Nanobody design against Clostridium endoribonuclease EndoA

The target was endoribonuclease EndoA from an unclassified Clostridium, possibly just one domain of it: MKKEKYEIGDIVFVSKYKYENGEDGNNHLFVIISNDNEYIPIEYFGMIVSSQIKKAKYKSNVKIIKNNENGLHQDSIVKCDYIYKFPSKNIVMKIGRVDIDDYLKFIEIYNKFLEKVNEKITEKINL

The starting nanobody, numbered sequentially along the chain: QVQLQESGGGLVQAGGSLRLSCAASGRTSAIFTVGWFRQAPGKEREFVAAIRLRSGSTKYVDSVKGRFTISRDNSKNTVYLEMNSLKPEDTAVYYCGASIQVSGGIRSESYYNYWGQGTQVTVSS

Backbone model:
Amino acid sequence: MKKEKYEIGDIVFVSKYKYENGEDGNNHLFVIISNDNEYIPIEYFGMIVSSQIKKAKYKSNVKIIKNNENGLHQDSIVKCDYIYKFPSKNIVMKIGRVDIDDYLKFIEIYNKFLEKVNEKITEKINL
Amino acid sequence: QVQLQESGGGLVQAGGSLRLSCAASGRTSAIFTVGWFRQAPGKEREFVAAIRLRSGSTKYVDSVKGRFTISRDNSKNTVYLEMNSLKPEDTAVYYCGASIQVSGGIRSESYYNYWGQGTQVTVSS
């Protein structure tokens, strides 16, 4: 069993997570943006990575181009207006990480649309 | 990326007051938290106070509670540290730090990603 601490900006493959409406989601990539602040985190928070590239036209989405550092198989978008929560045990592997400029862009957009994000997540991370 | 500039330091007599400013420029929309730390000669940098920019929530080290007040003016991208009832042991270089991490140990240096150059505060007895 692998005990790893993932860092902000890591792209991870997650086997199971929950959508905002409580429905199950499976097998998706996320950019790590936070954790539960434990020495060895048991929960992480991330922004979902989607291959629906045409949705890059929406203001809350950021297009990222595949490269060796991020490990993406194809150009993708990051949806920056919603933060998903998932247990560390559901993280299958790290595939790469985004560069600092992309990370900052994600966070800038998140802050701009923060009032549209799940209030429960906001309360947990004490923003 | 993010630049921080401290100002407002100086020499003051014990019991006096100073107001420090931390002005942020660059990609300031990514900042979640601004904190003040201080470092006296021969000592490690220690946490003083921090403020979460969206909520206004604050934290202080015990030795400054009731004497120091941290505040923000988001329209000017500036955070202030109002220091009252100053004591000689408050003498230090004061640094502001900014964090682009949504969460973390707000009292820990490693939580902060950008730092100013520091401003000297000297309290004479």

All structures and binding effects here are computed predictions, and none was measured.

The first replacement, V102T in CDR3, was predicted to destabilize the complex. It exchanged a methyl group for a hydroxyl, but neither this variant nor the starting design could be placed reliably on the target, so contacts offered no explanation. The start remained the running best.

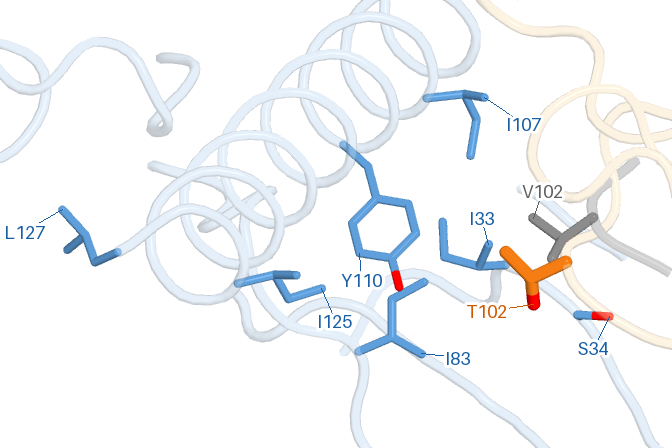
V102T near target Ile33, Ser34 and Tyr110, with the old side chain in gray, the new one in orange and target residues in blue. In every panel, a dashed line is a polar contact in that particular model; only those that persist from model to model count as bonds in the text.

With I100V+S103Y, the predicted verdict for binding was improvement, and this became the running best. CDR3 now had a defined position. Binder Val100 lay against target Tyr103 and Leu104 and made a backbone hydrogen bond to that tyrosine. The binder's own Tyr103 rested on target Phe45, with a backbone hydrogen bond to target Ser34. An aromatic ring offers far more packing surface than serine, which may have helped, but the two replacements were not tested separately.

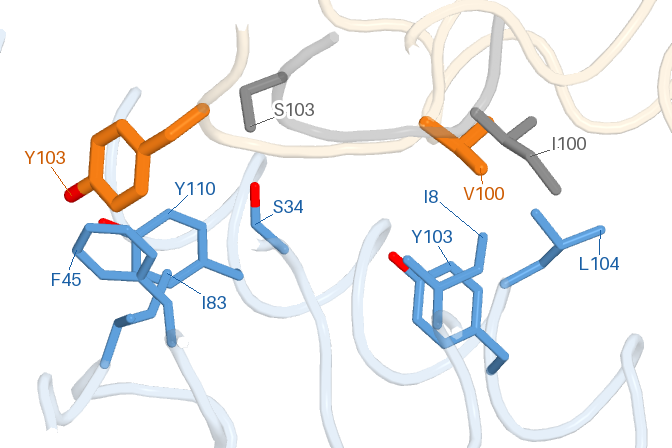
I100V+S103Y with target Ser34, Phe45, Tyr103 and Leu104.

S29D+Y103R was predicted to lower affinity and was discarded. Ser29 in CDR1 had sat against target Glu108, with a backbone hydrogen bond to target Asn111, and binder Tyr103 had covered target Phe45. The variant had no dependable binding mode. Aspartate could have repelled the glutamate, and arginine may have been a poor substitute for the ring.

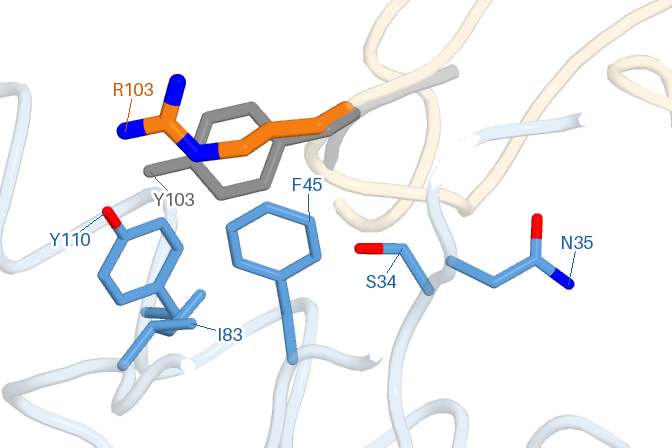
Y103R with target Ser34, Asn35 and Phe45.

Q101M was expected to make the nanobody bind worse and was not kept. Gln101 in CDR3 had leaned on target Ile8. Methionine might seem a natural partner for isoleucine, yet the placement became uncertain, and the contacts did not reveal why.

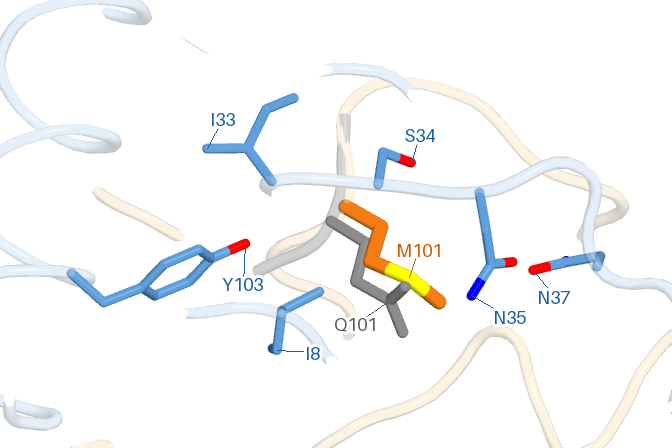
Q101M with target Ile8, Ile33 and Tyr103.

Modelled with the target, R27N+V100W+S108K seemed a much weaker binder and was rejected. Arg27 in CDR1 had formed a salt bridge with target Glu108 and lain along Leu104, while binder Ser108 had only grazed target Asn37. No reliable arrangement survived. Asparagine cannot supply a salt bridge, and tryptophan may have been too large for Val100's place against the target helix.

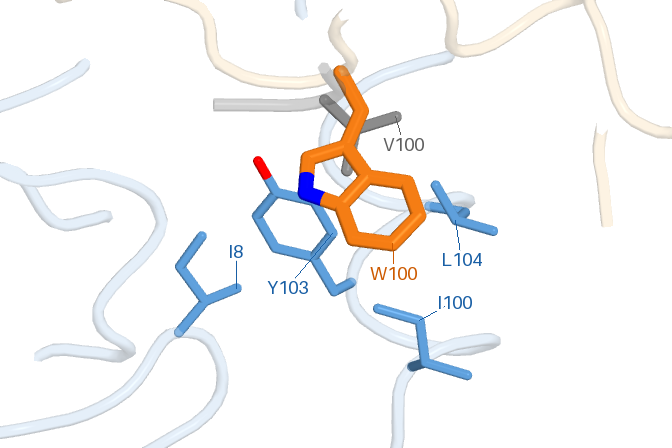
V100W with target Ile8, Ile100, Tyr103 and Leu104.

R27N+S29N+Y114L gave a large predicted loss in affinity, again without a settled position, and was dropped. It altered two CDR1 residues that had met target Glu108, along with binder Tyr114, which had only brushed target Ile100 and Leu104. Both variants containing R27N fared very badly, suggesting that the arginine mattered, although neither isolated it.

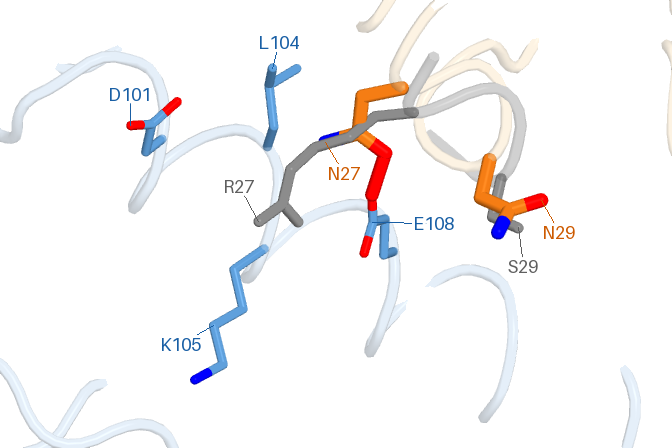
R27N+S29N with target Asp101, Leu104 and Glu108.

V100I+Y103S+E109L was computed to destabilize the complex, so the running best stood. This restored the starting residues at positions 100 and 103 and replaced binder Glu109, which had no consistent target contact. Like the start, it could not be placed with confidence, supporting the value of the Val100 and Tyr103 pair.

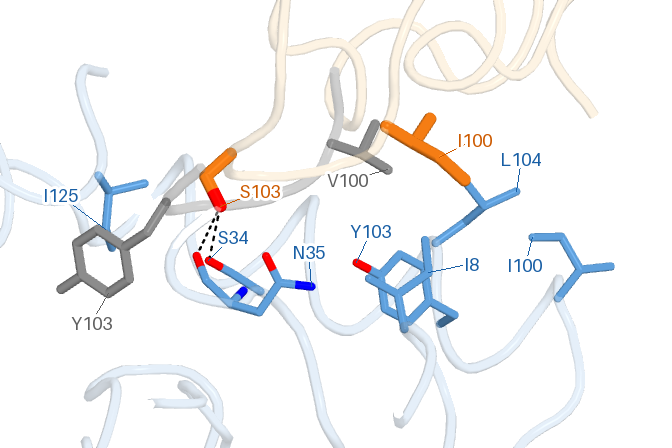
V100I+Y103S with target Ile8, Ser34, Tyr103 and Leu104.

For A30P+R54H+G104E, the predicted verdict was severe impairment, and none was retained. Ala30 in CDR1 had touched target Ile107. Arg54 in CDR2 had hydrogen-bonded to the backbone of target Asn111 and lain across Leu114 and Glu115, while binder Gly104 had skimmed target Asn35 and Asn37. The variant's position was unresolved. Proline restricts the backbone and removes its amide hydrogen, so it may have disturbed CDR1, though any of the three could have been responsible.

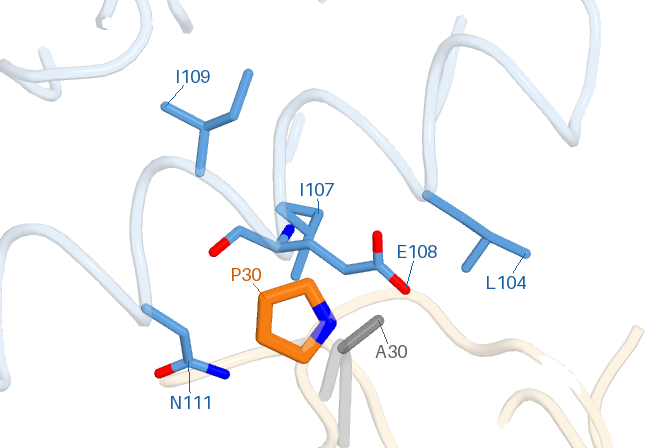
A30P, with the variant laid onto the earlier design's pose, near target Leu104, Ile107, Glu108 and Asn111.

Q101G came out as affinity-lowering in the prediction and was set aside. It removed the side chain that had met target Ile8, and the binding mode became unclear. Lost packing or added loop flexibility could have been the cost in this background.

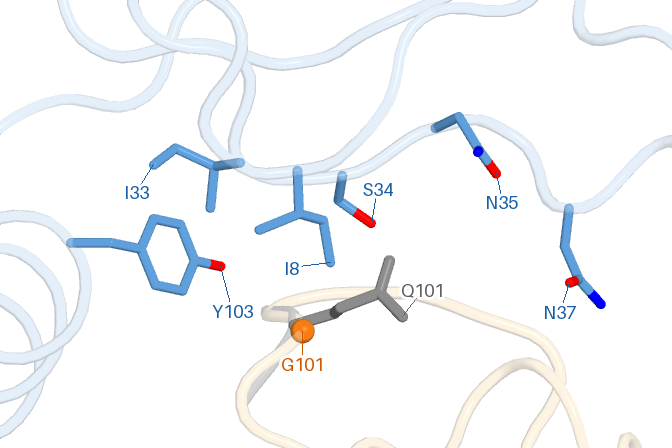
Q101G with target Ile8, Ile33 and Tyr103.

G104Y+S108E+Y111N was expected to make the nanobody bind worse and was also discarded. All three original CDR3 residues had made only glancing contact with target Asn37. The variant had no trustworthy placement, and such faint contacts could not identify the cause.

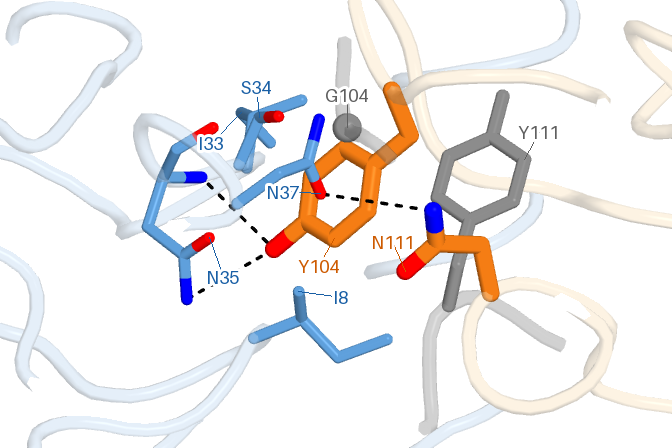
G104Y+Y111N with target Ser34, Asn35 and Asn37.

In the modelled complex, S29N+R54M looked like a weaker binder, leaving the running best unchanged. Both original residues had engaged target Asn111, and the variant lacked a clear position. Methionine could not reproduce arginine's side-chain hydrogen bond, but the fault could equally have lain with the larger Asn29 crowding the helix.

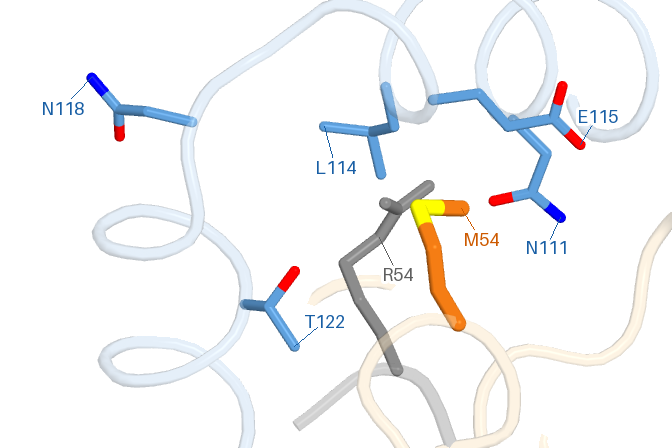
R54M with target Asn111, Leu114, Glu115 and Asn118.

Q101Y gave a predicted loss in affinity and was not adopted. An aromatic ring replaced the glutamine beside target Ile8, and the placement again became unreliable. Together with the methionine result, this suggested that more hydrophobic bulk was not useful here.

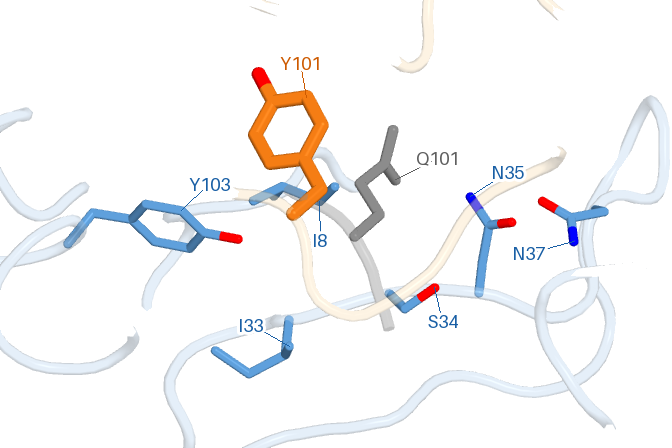
Q101Y with target Ile8, Ile33 and Tyr103.

R54I+Q101G+I106G was predicted to stabilize the complex and became the running best. Binder Ile54 gave up arginine's hydrogen bond to target Asn111, but nestled against Asn111, Leu114 and Glu115 and made a backbone hydrogen bond to Asn118. A branched hydrophobic side chain plausibly suited that helical surface. Binder Gly101 only grazed target Ile33 and Tyr103, and position 106 had no lasting contact before or after.

Elsewhere, binder Val102 gained a backbone-to-backbone hydrogen bond with target Ile33. Binder Arg27 gained a salt bridge and hydrogen bond to target Asp101 while losing its packing on Glu108, and binder Phe32 left target Ile107 and Tyr110. Since Q101G alone had been unfavorable, its effect apparently depended on the accompanying replacements, or was outweighed by them.

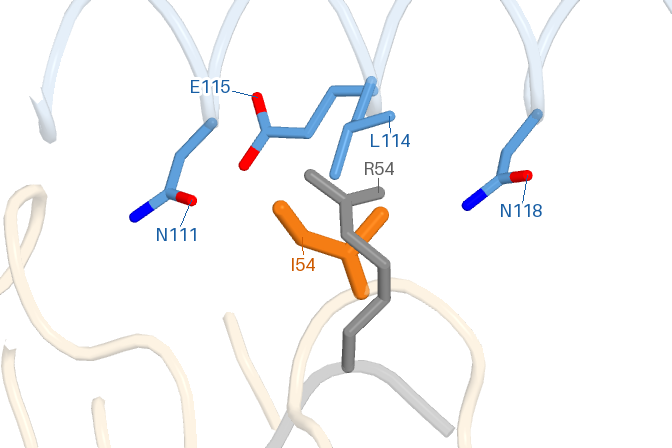
R54I with target Asn111, Leu114, Glu115 and Asn118.

With G104F, the predicted verdict was a large improvement, making it the running best. Binder Gly104 had barely reached target Ser34, and Phe104 barely reached Asn37, so direct contact did not explain the gain. Neighboring binder Tyr103 picked up packing against target Ile8 and Asn35, while binder Val102 lost contact with target Ile83. Phenylalanine may have helped by reshaping CDR3. The earlier tyrosine here had come with other replacements in a different background, so it was not a clean comparison.

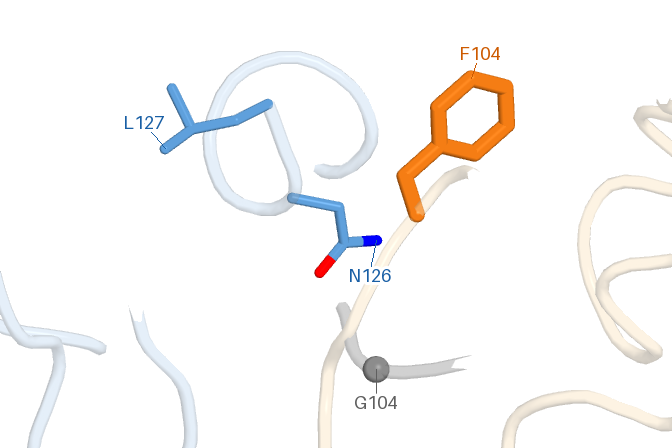
G104F, with the old binder laid onto the new pose, alongside target Asn126 and Leu127.

L53R+S57D+Y111Q was predicted to enhance affinity and was carried forward. In CDR2, Leu53 had no consistent contact, whereas Arg53 lightly touched target Asn111 and Glu115, perhaps drawn by the negative charge. Position 57 stayed off the interface. In CDR3, Tyr111 had rested on target Asn37 and hydrogen-bonded to its backbone, while Gln111 made a hydrogen bond to that residue without the packing. The individual contributions could not be separated.

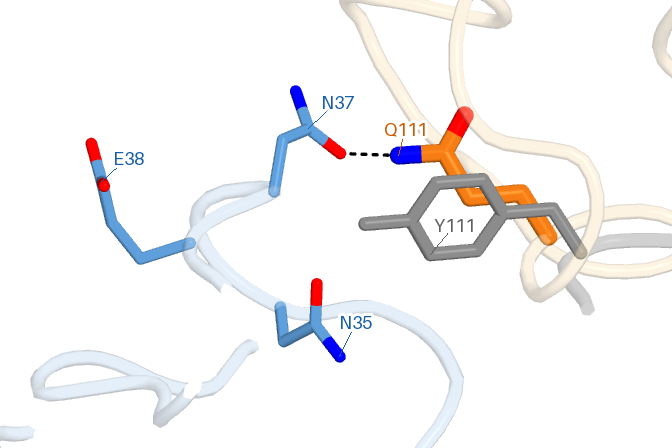
Y111Q with target Asn35, Asn37 and Glu38.

That variant was the overall best, with a confidently modelled interface and far better predicted binding than the start. It carried L53R+R54I+S57D+I100V+Q101G+S103Y+G104F+I106G+Y111Q: QVQLQESGGGLVQAGGSLRLSCAASGRTSAIFTVGWFRQAPGKEREFVAAIRRISGDTKYVDSVKGRFTISRDNSKNTVYLEMNSLKPEDTAVYYCGASVGVYFGGRSESQYNYWGQGTQVTVSS

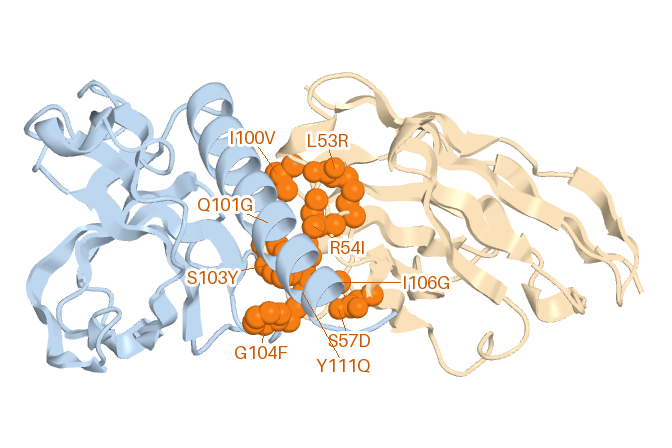
The final complex, with the target in pale blue, the binder in pale orange and side chains that differ from the start as orange spheres.

The predictions favor a binder that covers the target helix from Ile100 to Asn118 and the strand around Ile33. Along the helix, they favor arginine at binder position 27 for salt bridges to target Asp101 and Glu108, and small residues at 29 and 30, with the backbone of 29 and 31 hydrogen-bonding to target Asn111. Hydrophobic binder Phe32 and Ile54 cover target Leu114, while binder Gln1 adds a hydrogen bond to target Asp101.

In CDR3, they favor compact valines at 100, against target Tyr103 and Leu104, and at 102, against target Ile33 and Tyr110. They also favor an aromatic residue at 103 beside target Ile8, phenylalanine at 104 and a hydrogen-bonding side chain at 111 for target Asn37. Methionine or tyrosine at 101 is best avoided, and glycine there succeeded only in combination. The evidence against losing Arg27, enlarging Ser29, or introducing Pro30 or Trp100 is less direct, since each came with other replacements.